# A nanobody against a Ferroplasma DUF167 protein

The surface this nanobody covers on the DUF167 domain-containing protein from Ferroplasma sp. takes in the aromatic end of a helix, nearby strands and a lysine-bearing loop. Structures and outcomes alike are computer predictions of binding, not measurements.

Target: MANYINVHVHRGKSGISPGKEWYDVYTMEPFENNRANRDIINQLSKYFNIDYRSIEIARGPTSRKKVIKIND

Starting nanobody: QVQLQESGGGLVQPGGSLRLSCAASGSISRHATMGWYRQTPGNQRELVATINPLGMTKYADSLKGRFTISRENAENTVYLQMNSLKPEDTAIYYCKYRQFLPFSGDVTYWGQGTQVTVSS

Numbering is sequential along each chain, not by an antibody scheme. At the start, the binder's CDR1 meets target Pro18 and Tyr47, while CDR2 covers Asn3, Phe48, Ile50, Ile70 and Asp72. CDR3 reaches from Lys46 and Tyr47 to Lys13, Ile16 and Ser17. All substitutions are in the binder, and each design is compared with the working design, the best so far.

## 1. T108I

T108I, in CDR3, ranks better and is carried forward. Neither threonine nor isoleucine holds a target contact here, although binder Pro102 and Phe103 now reach target Ser14. Any benefit is probably indirect, perhaps through the shape of the loop.

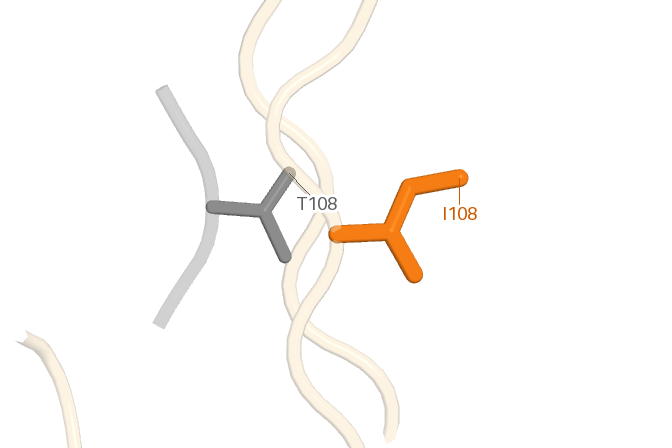
T108I, with no target residue close enough to draw; close-ups show old side chains in gray, new ones in orange and target residues in blue. Throughout, dashed lines are the polar contacts of just the one model drawn; some don't hold up in repeat predictions, and the text doesn't count them.

## 2. R98S+F103Y

Predicted affinity decreases sharply with R98S+F103Y in CDR3, and the pair is dropped. Binder Arg98 had hydrogen-bonded to the backbone of target Lys46, and Phe103 had rested against target Lys13 and Ser14. The variant cannot be placed reliably, so its contacts cannot show which substitution is responsible.

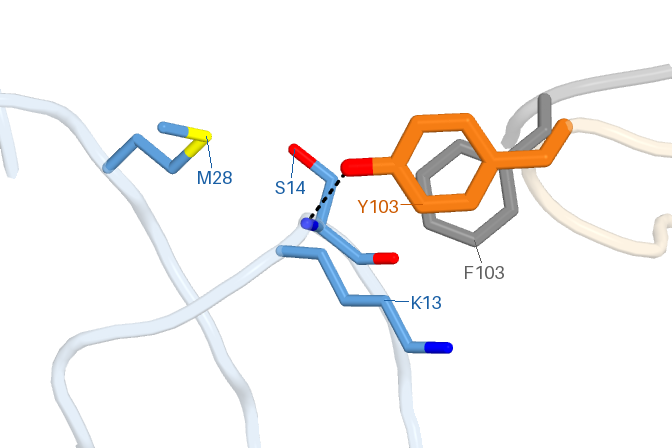
F103Y beside target Lys13, Ser14 and Met28.

## 3. S104N

S104N leaves predicted binding about the same and is not kept. Neither serine nor the longer asparagine makes a lasting target contact from this CDR3 position.

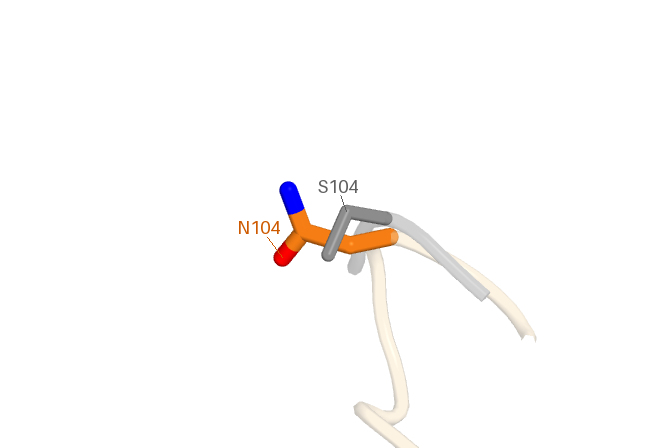
S104N, with no target residue close enough to draw.

## 4. F100P

F100P, in CDR3, is predicted to improve binding and joins the working design. Phenylalanine lay against target Lys46 and Tyr47, whereas proline touches only Tyr47. Binder Arg98 gains a hydrogen bond to the Tyr47 backbone, Leu54 meets target Asn3, and Pro102 trades target Ser14 for Ile16. Proline restricts the backbone and may hold the loop in a shape that suits the helix end.

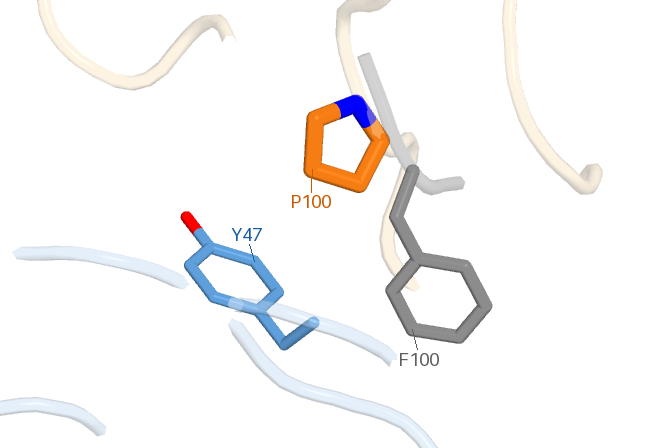
F100P beside target Tyr47, with the old binder laid onto the new pose.

## 5. T50G+P100D

The design with T50G+P100D ranks worse and is set aside. Glycine loses the faint contact that Thr50 in CDR2 made with target Asn49. Asp100 still meets target Tyr47, but puts a charge beside the ring and gives up proline's rigidity. Either substitution could account for the decline.

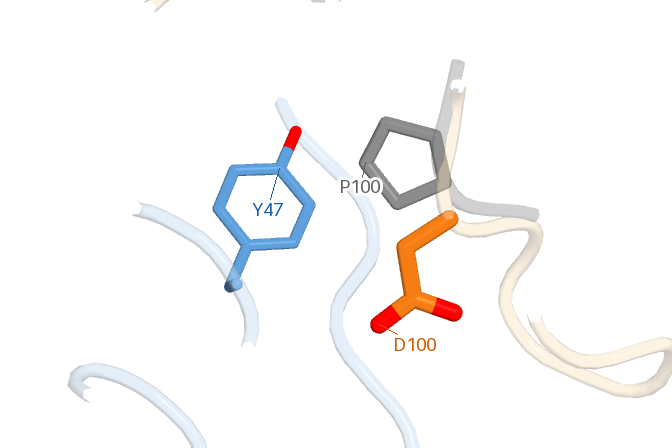
P100D beside target Tyr47.

## 6. L54E+F103L

L54E+F103L is expected to give a far weaker binder and is discarded. Leu54 in CDR2 had covered target Asn3 and Phe48, while binder Phe103 lay along target Lys13, Gly15 and Tyr26. No dependable pose emerges for the variant. Burying a carboxylate against Phe48 could be costly, as could losing the ring at 103.

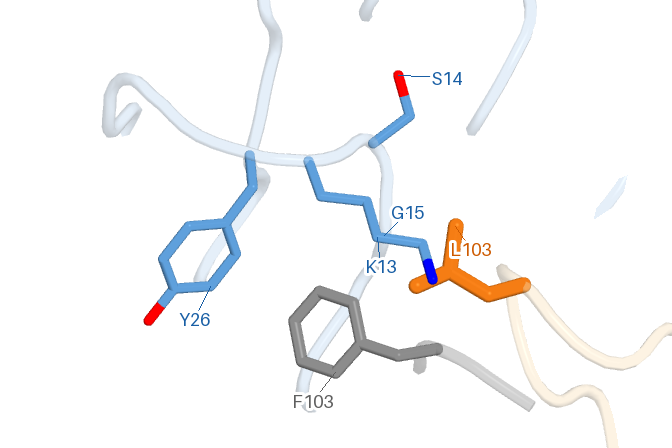
F103L near target Lys13, Ser14, Gly15 and Tyr26, with the variant laid onto the earlier pose.

## 7. R30I+S104N

With R30I+S104N, predicted affinity increases greatly, and both substitutions are kept. Position 30 in CDR1 has no stable target contact before or after. Asn104 now hydrogen-bonds to target Gln43, while binder Pro102 leaves target Ile16 and Ser17, and Phe103 leaves Tyr26.

The new bond is a plausible source of the gain, but S104N alone changed little in design 3. It may need Pro100, Ile30 or both.

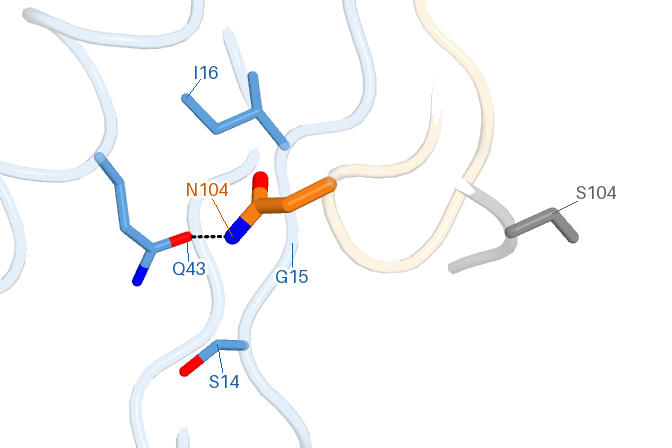
S104N among target Ser14, Gly15, Ile16 and Gln43, with the old binder laid onto the new pose.

## 8. N104G

N104G ranks far worse, so asparagine stays. Glycine cannot make the side-chain bond to target Gln43 and only grazes Ser14 and Gly15. Binder Phe103 loses target Lys13 and Leu54 loses Ile5, which a new bond from Thr50 to target Asn49 does not offset. Asn104 appears to anchor this stretch of CDR3.

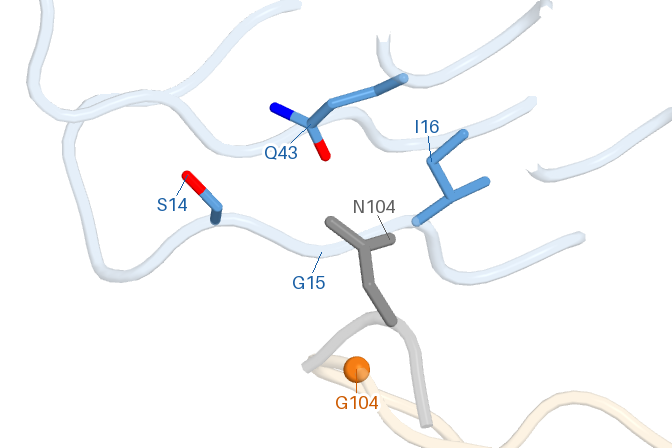
N104G among target Ser14, Gly15, Ile16 and Gln43.

## 9. T33I+M56I

T33I+M56I makes little difference to the ranking and is not adopted. In CDR1, Thr33 only brushed target Tyr47 and Phe48, while isoleucine settles against Phe48 and Asn49. In CDR2, Ile56 keeps methionine's contacts with target Ile50 and Asp72 but misses Ile70. Binder Pro53 also leaves Phe48, so gains and losses may cancel.

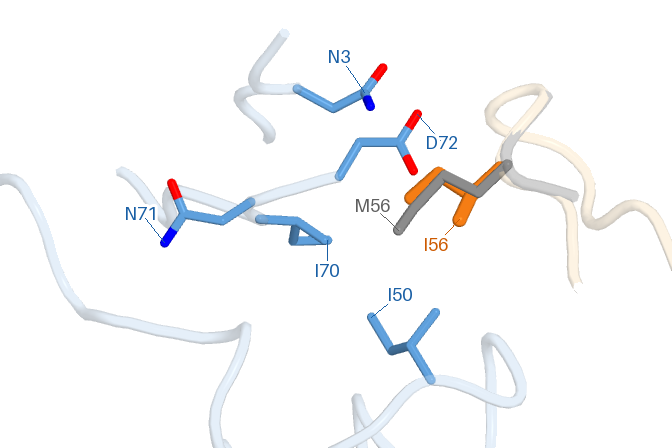
M56I near target Asn3, Ile50, Ile70, Asn71 and Asp72.

## 10. T33I+V107A

T33I+V107A is expected to make a stronger binder and becomes the working design. Ile33 again supplies nonpolar surface against target Phe48 and Asn49, this time with binder Met56 intact. Position 107 in CDR3 stays off the target as valine or alanine. The contacts point to Ile33, though neither substitution is tested alone.

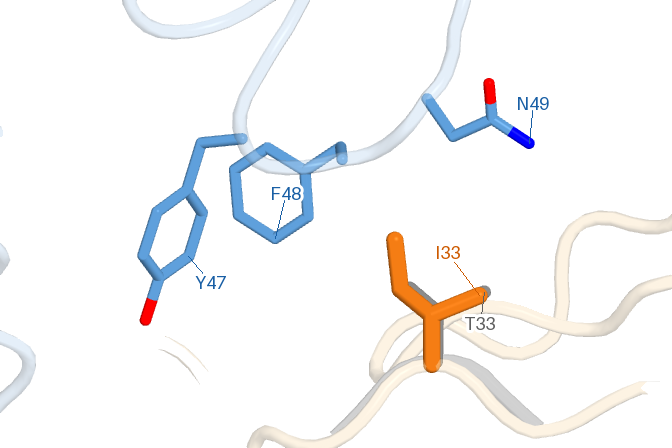
T33I beside target Tyr47, Phe48 and Asn49.

## 11. F103L

F103L is predicted to impair binding severely and is rejected. Phenylalanine lay against target Lys13, whereas leucine only skims Lys13, Ser14 and Gly15. Binder Asn104 also loses its bond to target Gln43. A flat ring probably fits the lysine's hydrocarbon stem better and steadies the neighboring asparagine.

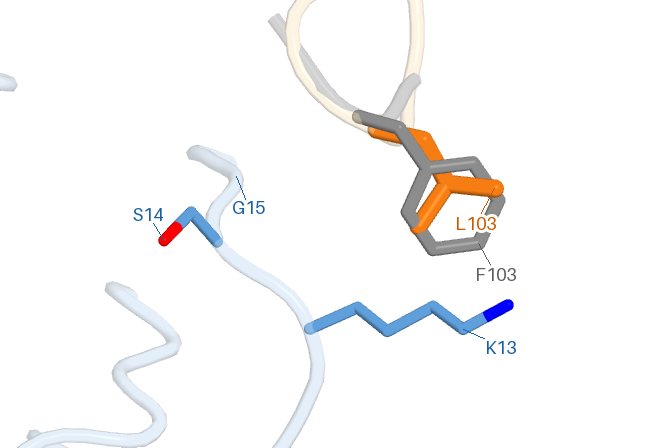
F103L beside target Lys13, Ser14 and Gly15.

## 12. I28V

I28V ranks about level with the working design, which keeps isoleucine. Neither side chain engages the target from this CDR1 position, consistent with a trim that matters little.

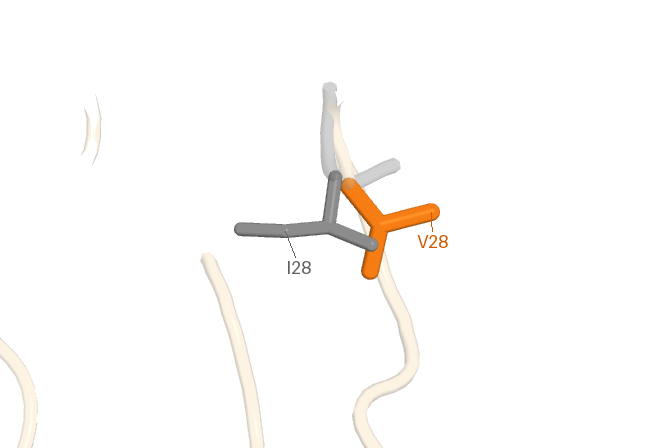
I28V, with no target residue close enough to draw.

## 13. P100I+N104G

Predicted affinity decreases with P100I+N104G, and neither is retained. Ile100 still touches target Tyr47, but Gly104 loses Gln43. Binder Arg98 gives up its bonds to the target Lys46 and Tyr47 backbone, Phe103 shifts from target Lys13 to Tyr26, and Pro102 meets Ser17. N104G was already costly alone, so isoleucine's share is unclear.

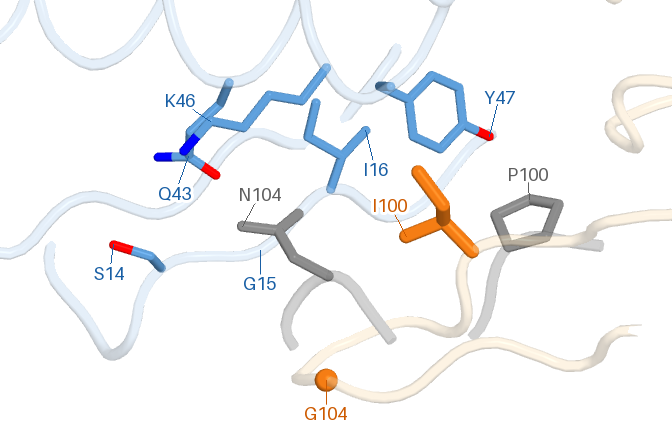
P100I+N104G with target Ser14, Gly15, Ile16, Gln43, Lys46 and Tyr47.

## 14. T50I+F103Y

T50I+F103Y brings no clear change in predicted binding and is passed over. Ile50, like threonine, makes only glancing contact with target Asn49, and Tyr103 preserves the contact with target Lys13. Binder Lys58 loses a hydrogen bond and packing with Asn49, at no evident net cost.

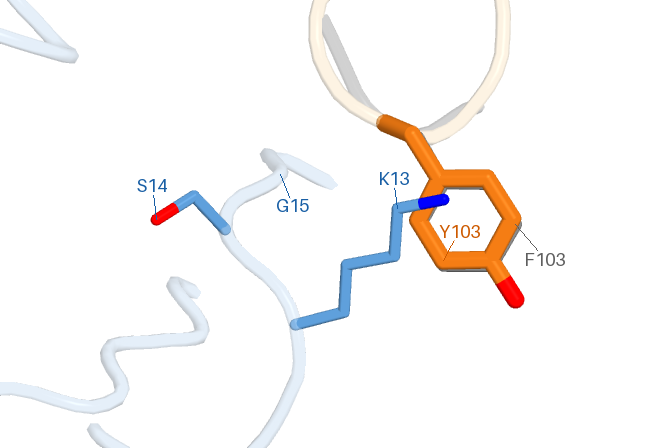
F103Y beside target Lys13, Ser14 and Gly15.

## 15. F103Y

On its own, F103Y ranks much the same, and phenylalanine remains. Tyrosine also rests on target Lys13, suggesting that the ring matters and the hydroxyl is tolerated. This makes R98S the likelier cause of the decline in design 2, although that design had a different background.

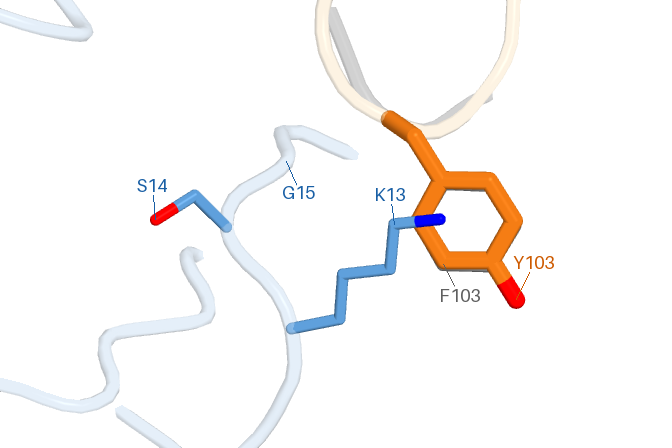
F103Y next to target Lys13, Ser14 and Gly15.

## 16. K58R+F103L

K58R+F103L ranks far worse and is not taken forward. Lys58 in CDR2 lay against target Asn49 and hydrogen-bonded to its side chain and backbone, while arginine keeps just the side-chain bond. Leu103 slips off target Lys13, hardly reaching Ser14 and Gly15, and binder Asn104 again loses Gln43. F103L alone caused a similar fall, so arginine cannot be judged.

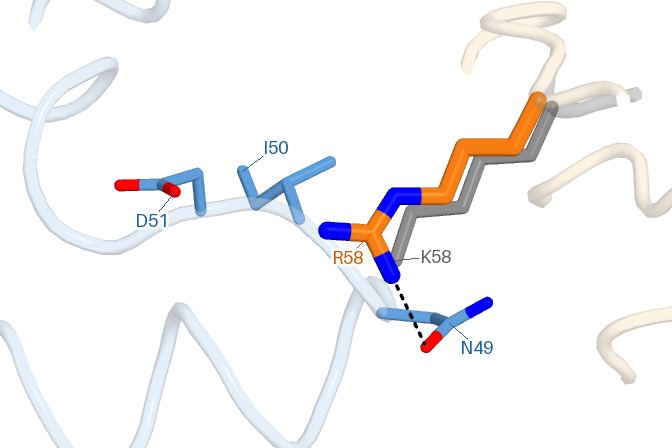
K58R near target Asn49, Ile50 and Asp51.

## 17. N104S+A107V

N104S+A107V, which restores the starting residues at these positions, is predicted to impair binding and is dropped. Ser104 lacks the bond to target Gln43, and position 107 remains out of contact. Binder Pro102 returns to target Ile16 and Ser17, and Phe103 meets Gly15. Serine may be too short to reach Gln43, though valine could also contribute.

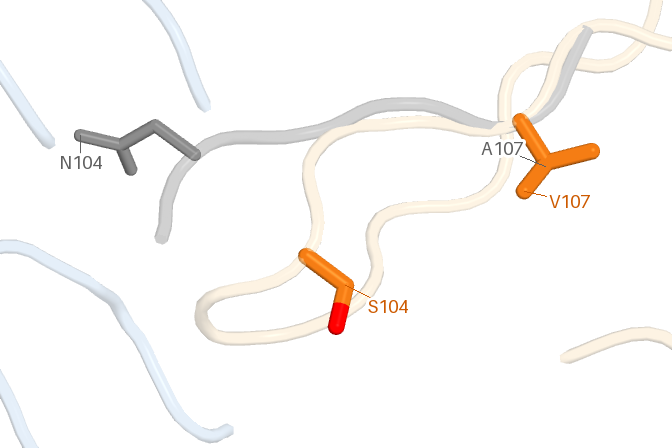
N104S+A107V, with the old binder laid onto the new pose and no target residue close enough to draw.

## 18. N104D

N104D is expected to be a weaker binder, so the working design stands. Aspartate is about the size of asparagine, yet forms no bond to target Gln43. Binder Pro102 again meets target Ile16 and Ser17, and Phe103 meets Gly15. The site seems to favor a neutral amide, which can donate a hydrogen bond as well as accept one.

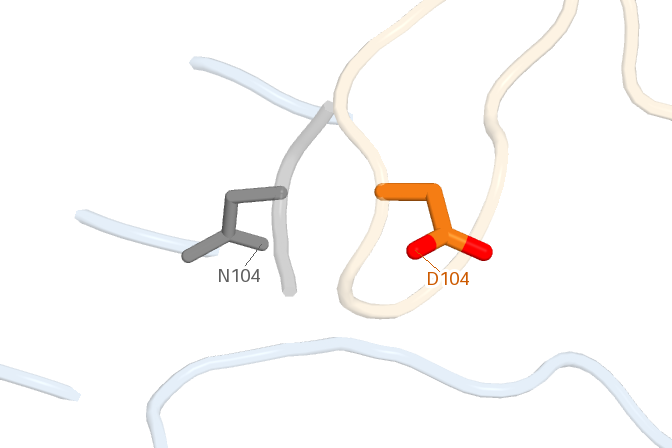
N104D, with the old binder laid onto the new pose and no target residue close enough to draw.

## The final design

The best overall is design 10, carrying R30I+T33I+F100P+S104N+V107A+T108I. It ranks far better than the start, and its interface is predicted with confidence.

Final nanobody: QVQLQESGGGLVQPGGSLRLSCAASGSISIHAIMGWYRQTPGNQRELVATINPLGMTKYADSLKGRFTISRENAENTVYLQMNSLKPEDTAIYYCKYRQPLPFNGDAIYWGQGTQVTVSS

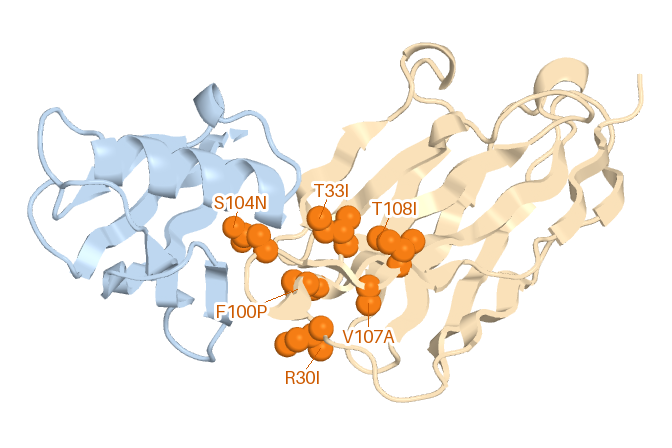
The final complex, with the target in pale blue, the binder in pale orange and the side chains that differ from the start as orange spheres.

## What this target wants from a binder

The predictions favor an aromatic ring at binder position 103, either phenylalanine or tyrosine, against target Lys13, with asparagine at 104 bonding to target Gln43. At the helix end, they favor proline at 100 against target Tyr47, with Arg98 bonding to the backbone of Lys46 and Tyr47.

The best design covers target Phe48 with nonpolar Ile33 and Leu54, and Asn52 bonds to its backbone. Binder Met56 spans target Ile50, Ile70 and Asp72, Lys58 bonds to Asn49, and His31 rests on Pro18. None of these binder positions is varied alone, so their individual needs are less certain. Binder Ile30, Ala107 and Ile108 come with predicted gains that direct contacts do not explain.

The predictions most clearly disfavor leucine at 103 and glycine or aspartate at 104. Serine at 98 or 104, glutamate at 54, glycine at 50, and aspartate or isoleucine at 100 also merit caution, though each ranks worse only as part of a pair.